Edits to a minibinder against a Nitrospirota response regulator

Target sequence, a response regulator from a Nitrospirota bacterium, possibly a single domain of it: MVDSKKILIADDSEFVHHICKARLARCKDYVFLSARNGHEAYEILSKEDKIALIILDLNMPLMNGVEFLKKMGKNPSYKEIPVIVLSTDENEEMTKILHYLGAWGFVKKSRTDGFVSIIEDALANKPSPLKFYNSSGH

Starting binder, 67 residues: MTDEEKDELYEMYKNNRPAAREKLKTFSLDELDKIADYFASQIGKKYTVAQALNFMAFVLDEYLAQQ

Folding the sequences together gives this model.
Amino acid sequence: MVDSKKILIADDSEFVHHICKARLARCKDYVFLSARNGHEAYEILSKEDKIALIILDLNMPLMNGVEFLKKMGKNPSYKEIPVIVLSTDENEEMTKILHYLGAWGFVKKSRTDGFVSIIEDALANKPSPLKFYNSSGH
Amino acid sequence: MTDEEKDELYEMYKNNRPAAREKLKTFSLDELDKIADYFASQIGKKYTVAQALNFMAFVLDEYLAQQ
């Protein structure tokens, strides 16, 4: 039996969950785990032993994505799990602090191209890029 | 530092970056970490994601300079 990779999606918007799943399901048979805030995301992370990647929104209720990322970073067991941040804002300062906190990369929420390739690069253990991801460039 | 004092530091950062830098130099590494924690906790409350992260990056620069 082939073990499908588990992808945790943490976002308070059901529309975002739908779009992420639809885009990724066309490529491979992933198992999706859904959380609507950082607290739920951390509970899933602590109970599942094979989460391959986390897609993380920053602006969530109860525990926001930055708080989740900080809590995750305190546990060495999660160090190797790539985190892709979905953001509506982007600049070099945001990239720096999020990378310092352990994020593997950024994707702008409005980006329609390149989303799958960025997820696949992270799953393939490619080196983290150290810059913004956006469709307009710099 | 109280939460109010941290909010005042953010206003200084907006209005006079050099003065905010000099103020940050007066804090220990532990105090700088607590300042960053406060702004992380206020995302979606007092501050937008961009506001909090931009200021946290400003604090991180000082934190790293003191190490």
């Amino acid at each position: 039996m082939v073990d499908s990779k588990k992808i945790l999606i943490a976002d308070d918007s059901e529309f975002v969950h739908h779009i992420c799943k639809a885009r990724l399901a066309r490529c491979k048979d992933y198992v999706f785990l859904s959380a609507r805030n950082g607290h739920e995301a951390y509970e899933i992370l602590s109970k599942e032993d094979k989460i391959a990647l986390i897609i993380l929104d920053l602006n969530m209720p109860l525990m926001n994505g930055v708080e989740f990322l900080k809590k995750m970073g305190k546990n060495p067991s999660y160090k190797e799990i790539p985190v892709i941040v979905l953001s509506t804002d982007e600049n070099e300062e945001m990239t720096k602090i999020l990378h310092y906190l352990g994020a593997w990369g950024f994707v702008k929420k409005s980006r329609t191209d390149g989303f799958v390739s960025i997820i696949e690069d992270a799953l393939a253990n490619k080196p983290s890029p150290l810059k913004f991801y956006n469709s307009s460039g710099h | 530092m109280t939460d109010e004092e941290k909010d005042e530091l953010y206003e200084m950062y907006k209005n006079n970056r050099p003065a905010a830098r000099e103020k940050l130099k007066t804090f220990s590494l532990d105090e700088l970490d607590k300042i960053a924690d406060y702004f992380a906790s206020q995302i979606g409350k007092k501050y937008t994601v961009a506001q909090a992260l931009n200021f946290m990056a400003f604090v991180l620069d000082e934190y790293l300079a003191q190490q």

The site is a nonpolar helical patch on the target, formed by V66, M94, I97, L98 and Y100, bordered by charged residues and by loops carrying L58, N59, N64 and N91. The binder lays helix 4 along the patch, while helix 3 and the following loop meet target N64, V66 and K70. All structures and outcomes here are computed, with no measured affinities behind them. Each design is compared with the baseline, the best design so far, and edits always refer to the binder.

Design 1 is V49->A + L60->F, both in helix 4, where V49 rests against target L58 and N59, and L60 against target I97 and Y100. The pair is predicted to destabilize the complex greatly. No reliable binding pose emerges. Alanine may leave a gap and the phenyl ring may crowd its neighbors, but this design cannot separate the two effects.

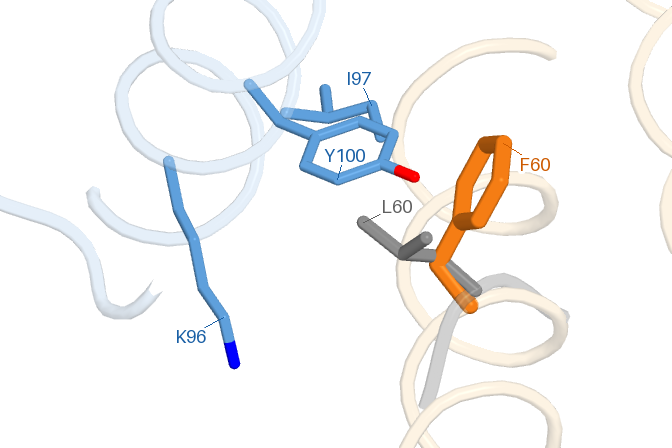
L60->F near target K96, I97 and Y100, with the old side chain in gray, the new one in orange and target residues in blue. Each close-up shows one of several predicted models, with close polar atoms joined by dashes; the text counts only contacts that most of the models share.

Design 2 is A40->T + L53->Y. A40, in helix 3, makes a backbone hydrogen bond to target N64, and L53, in helix 4, nestles among target V66, M94, I97 and L98. A large destabilization is predicted. The binder's placement becomes uncertain. Both edits enlarge a side chain at a close contact and add a hydroxyl, so either could spoil the fit.

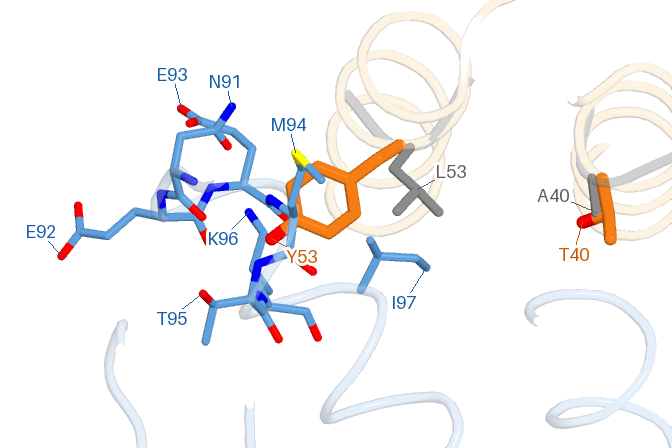
L53->Y + A40->T, overlaid on the earlier pose, with target residues N91 through I97.

Design 3, Q67->R, changes the binder's last residue, which has no lasting contact with the target. Predicted stability is essentially unchanged, and the edit is not kept. The arginine only brushes target Y100, probably too loosely to matter at a chain end.

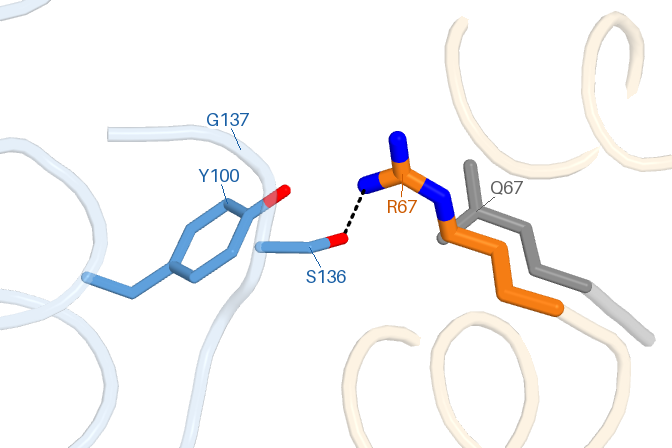
Q67->R with target Y100, S136 and G137.

Design 4 is D37->E + A50->Y. D37, in helix 3, forms a salt bridge with target K70, while A50, in helix 4, lightly touches target D89 and M94. Together the edits are predicted to destabilize the complex. The pose is too uncertain to assign contacts. A longer acid may misalign the salt bridge, or a rigid ring may fit poorly beside D89.

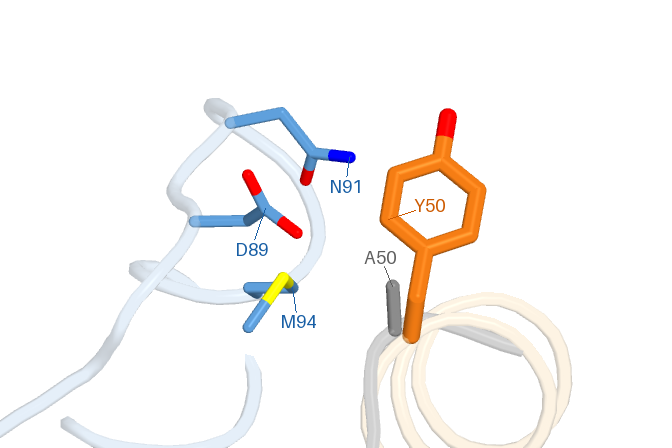
A50->Y with target D89, N91 and M94.

Design 5 makes V49->A alone, shortening the side chain that meets target L58 and N59. The prediction is a less stable complex. Alanine still reaches L58 but loses N59, suggesting that valine's branches fill useful space. The loss is smaller than in design 1, which implies that L60->F adds a penalty there.

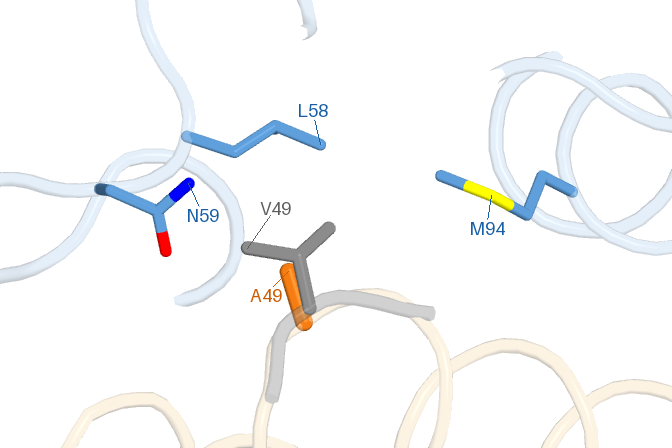
V49->A with target L58, N59 and M94.

Design 6 is N16->D + A50->R + N54->L. N16 lies in a loop without steady target contact. In helix 4, A50 grazes target D89 and M94, and N54 hydrogen-bonds to target N91. This combination is predicted to stabilize the complex and becomes the baseline. R50 forms a salt bridge with D89 and lies against M94, L54 trades the hydrogen bond for nonpolar contact with M94, and D16 stays off the interface. Pairing the acid and covering the methionine plausibly explain the gain, although no edit is isolated.

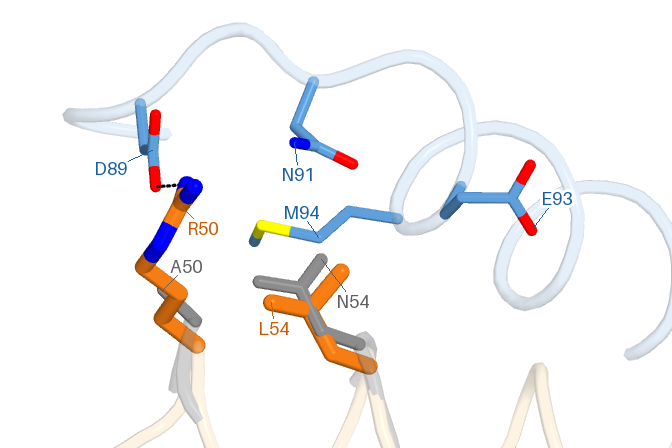
N54->L + A50->R with target D89, N91, E93 and M94.

Design 7, A57->F, alters a helix 4 residue that sits against target E93 and I97. The complex is predicted to be much less stable. No dependable pose is found. The helix probably runs too close to the target here to admit an aromatic ring.

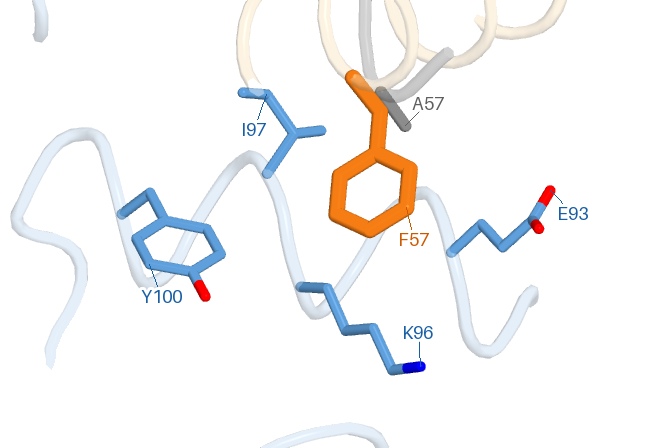
A57->F with target E93, K96, I97 and Y100.

Design 8, A36->S, adds a hydroxyl at a helix 3 position with no regular target contact. It is predicted to stabilize the complex and is carried forward. The serine makes light contact with target K70. A small polar group may suit the lysine's charged tip, though so faint a contact is only a partial explanation.

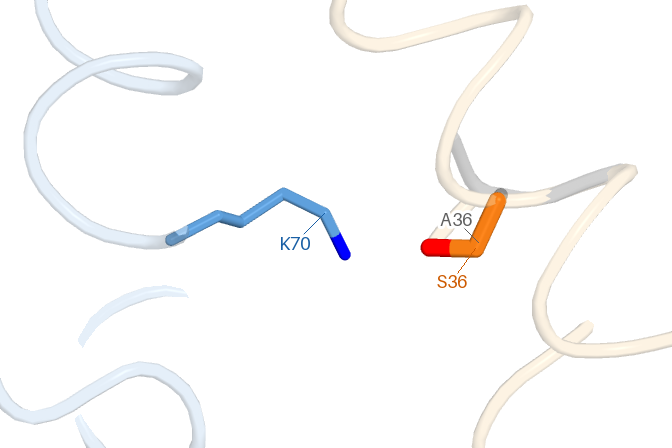
A36->S with target K70.

Design 9, E11->Q, removes a charge from helix 1, where E11 makes no persistent contact with the target. The edit is predicted to leave stability about the same, so the baseline stands. Q11 is also clear of the target, consistent with a position that contributes little to the interface.

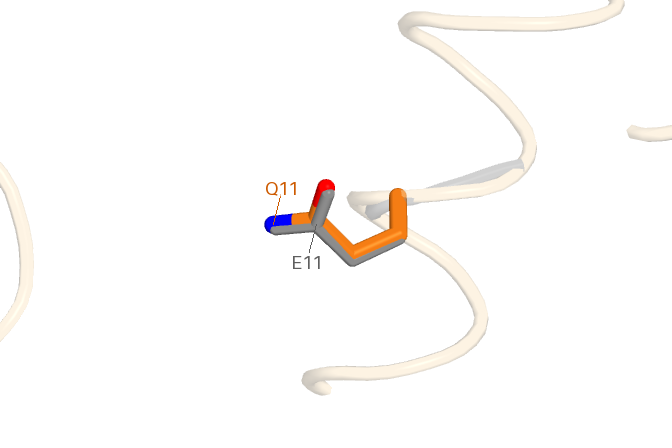
E11->Q, with no target residue close enough to draw.

Design 10 is F27->I + D30->E, in a loop and in helix 3 respectively, and neither original residue engages the target. Stabilization is predicted, and both edits enter the baseline. The new side chains do not engage it either. Elsewhere, binder D33 gains a salt bridge with target K70, and binder M56 loses contact with target V66. A small shift in how helix 3 sits could be responsible, but local contacts do not explain the result.

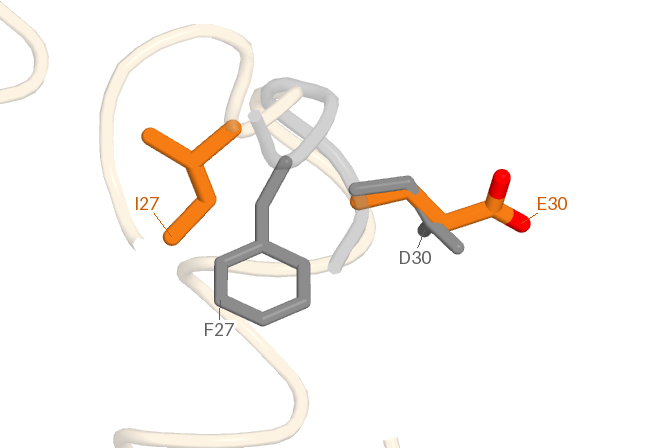
F27->I + D30->E, with the old binder overlaid on the new pose and no target residue near enough to show.

Design 11 is D37->Y + S41->W, both in helix 3. In the current baseline D37 forms salt bridges with target K70 and K74, and S41 just reaches target E67. The edits are predicted to destabilize the complex severely. Y37 lies against both lysines and hydrogen-bonds to K74, but carries no charge, while W41 merely skims target N64 and E67. Binder D33 also loses its bridge to K70. Binder D61 gains a hydrogen bond to target Y133 and escapes the like charge of target E93, which apparently does not compensate for the lost ion pairs.

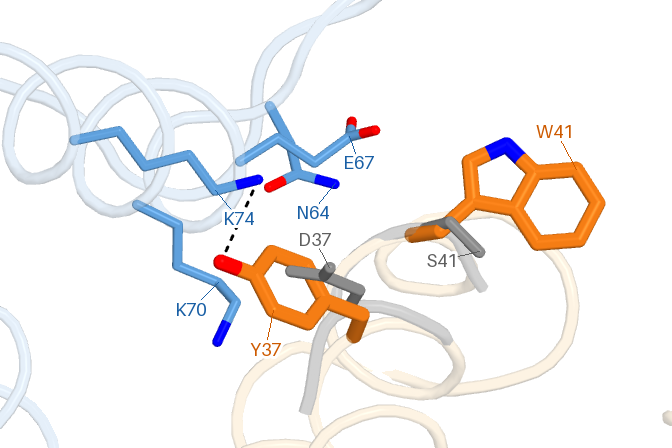
D37->Y + S41->W with target N64, E67, K70 and K74.

Design 12 makes three helix 3 edits, L32->M + D33->E + D37->E. L32 has marginal contact with target Y100, D33 pairs with target K70, and D37 pairs with K70 and K74. The predicted result is a far less stable complex. M32 and E33 have no steady target contact, E37 only grazes the lysines, and binder A40 loses its contact with target V66. The salt bridges vanish although the charges remain, suggesting that placement matters as well as charge.

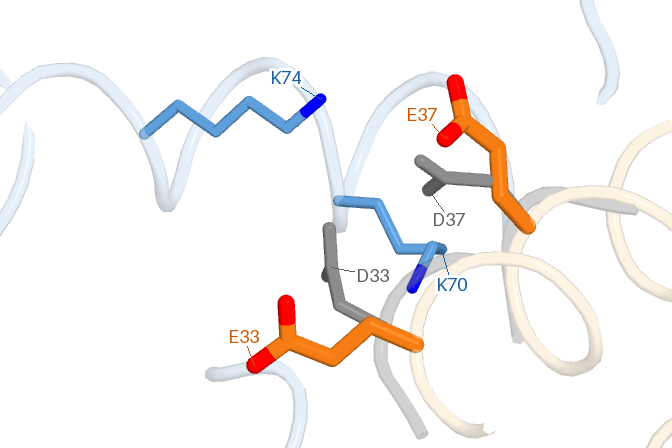
D37->E + D33->E with target K70 and K74.

Design 13 makes L53->Y alone, at the leucine enclosed by target V66, M94, I97 and L98. It is predicted to destabilize the complex greatly. As in design 2, the binder has no credible pose, and here the tyrosine is sufficient to cause this. The pocket probably has neither room for the ring nor a partner for its hydroxyl.

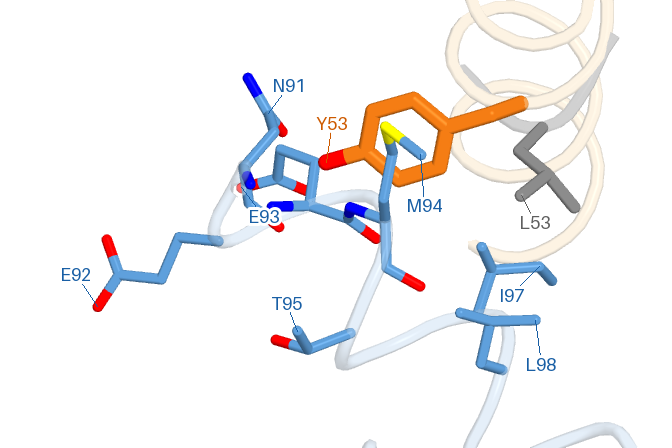
L53->Y, overlaid on the earlier pose, with target residues including M94, I97 and L98.

Design 14 isolates D37->E, lengthening the acid that bridges target K70 and K74 by one methylene. The predicted destabilization is large. E37 retains only glancing contact with the lysines and bridges neither. Aspartate appears to hold its charge at a suitable distance, and this edit could account for much of the loss in design 12.

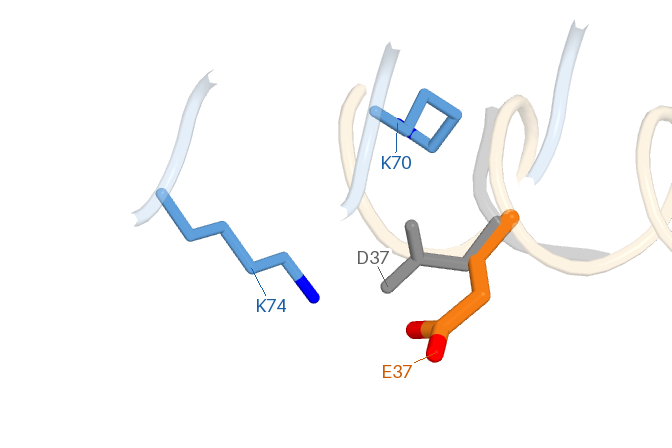
D37->E with target K70 and K74.

Design 15 is L32->V + L53->R. L32 lies at the fringe of target Y100, and L53 occupies the target's nonpolar pocket. A steep loss of stability is predicted. The pose cannot be established. Burying a long, charged side chain is the likely cost, in keeping with the result for tyrosine, though a contribution from V32 is not excluded.

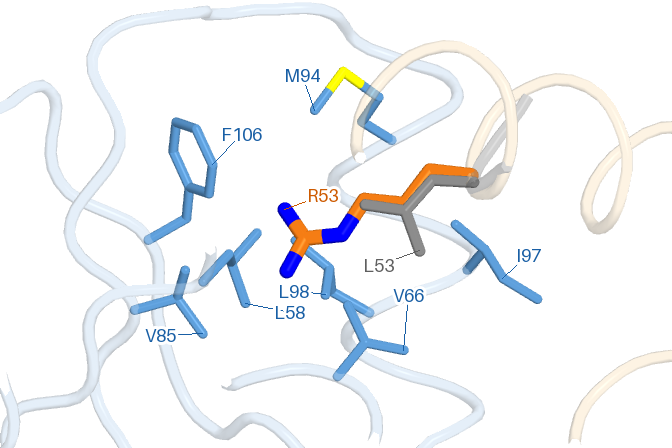
L53->R, overlaid on the earlier pose, with target residues including V66, M94, I97 and L98.

Design 16 is S41->N + I43->V. S41 faintly contacts target E67, and I43, in the loop after helix 3, leans on target N64 and V66. These edits are predicted to destabilize the complex substantially. Yet N41 hydrogen-bonds to E67, V43 keeps both partners, and binder A40, M56 and D61 gain contacts, with D61 no longer close to target E93. The main visible loss is the salt bridge from binder D33 to target K70. The contacts do not account well for so large a drop.

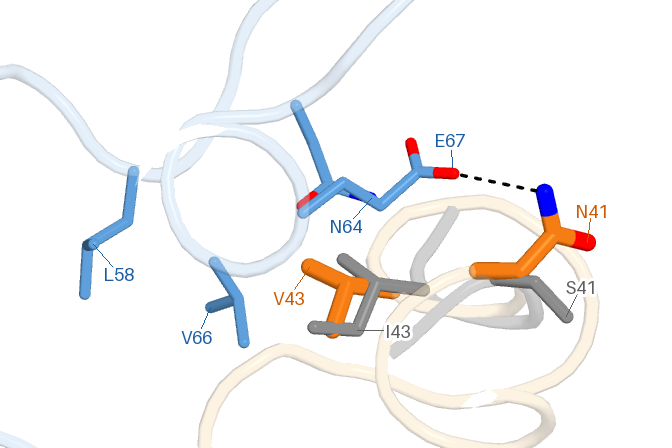
I43->V + S41->N with target L58, N64, V66 and E67.

Design 17 is R50->Q + L54->V + L60->K, all in helix 4. R50 pairs with target D89, L54 covers target M94, and L60 lies against target I97, Y100 and Y133. The set is predicted to destabilize the complex. Q50 contacts M94 but forfeits the salt bridge, and V54 only skims target N91, E93 and M94. K60 keeps I97 and Y100, hydrogen-bonding to the latter, but loses Y133. The binder's D33 salt bridge and its A40 contact with target V66 also disappear. Weaker charge pairing and thinner nonpolar coverage probably share the cost.

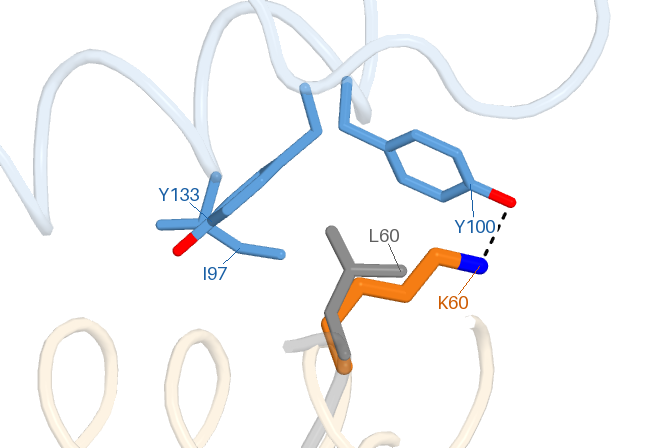
L60->K with target I97, Y100 and Y133.

Design 18 is S36->Y + A40->W + L64->S. In this baseline S36 hydrogen-bonds to target K70, A40 meets target N64 and V66, and L64, in helix 4, rests on target Y133. The complex is predicted to be strongly destabilized. No trustworthy pose remains. Large rings may push helix 3 off the target, while serine gives up a nonpolar surface, but their separate effects are unknown.

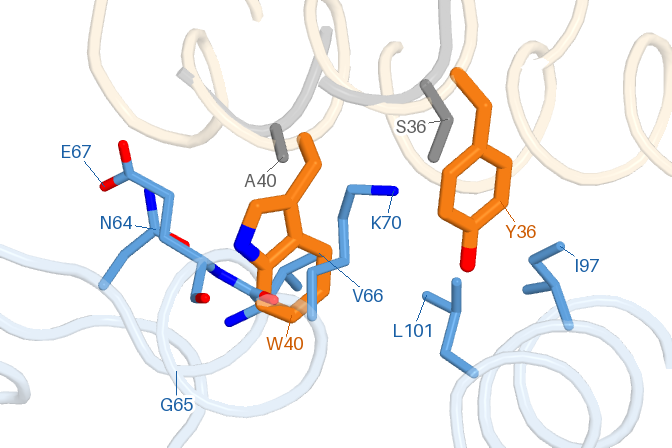
A40->W + S36->Y, overlaid on the earlier pose, with target residues including N64, V66 and K70.

Design 10 is the best overall, carrying N16->D + F27->I + D30->E + A36->S + A50->R + N54->L. It has a confidently modelled interface and is predicted to form a far more stable complex than the starting binder.

Its sequence: MTDEEKDELYEMYKNDRPAAREKLKTISLEELDKISDYFASQIGKKYTVRQALLFMAFVLDEYLAQQ

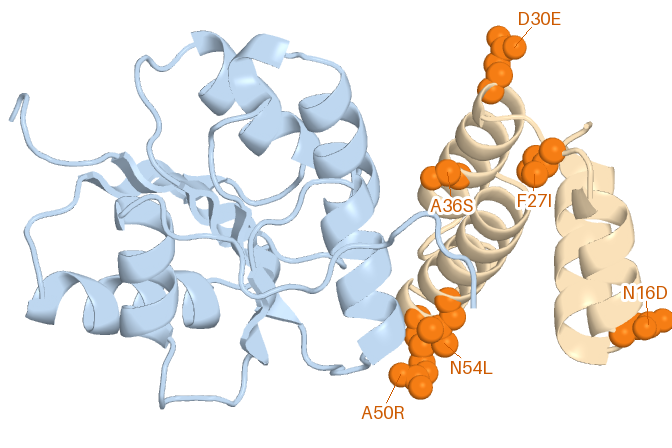
The final complex, with the target in pale blue, the binder in pale orange and the side chains that differ from the start as orange spheres.

For this target, the predictions favor a closely fitted aliphatic face on binder helix 4. L53 fills the pocket of target V66, M94, I97 and L98, V49 meets target L58 and N59, and a small A57 lets the helix lie against target I97. With less direct evidence, they favor leucines at binder positions 54, 60 and 64, covering target M94, Y100 and Y133, along with a small A40 and a nonpolar I43 beside target N64 and V66.

At the rim, the predictions favor precisely placed polar groups: the short acid D37 between target K70 and K74, D33 and a small hydroxyl at S36 facing K70, and R50 opposite target D89. They disfavor aromatic rings at binder positions 53, 57 and probably 60, a charge in the central pocket, a shorter side chain at 49, and a longer or uncharged replacement for D37. An added hydrogen bond is no assurance of a predicted gain, particularly when a salt bridge is lost with it.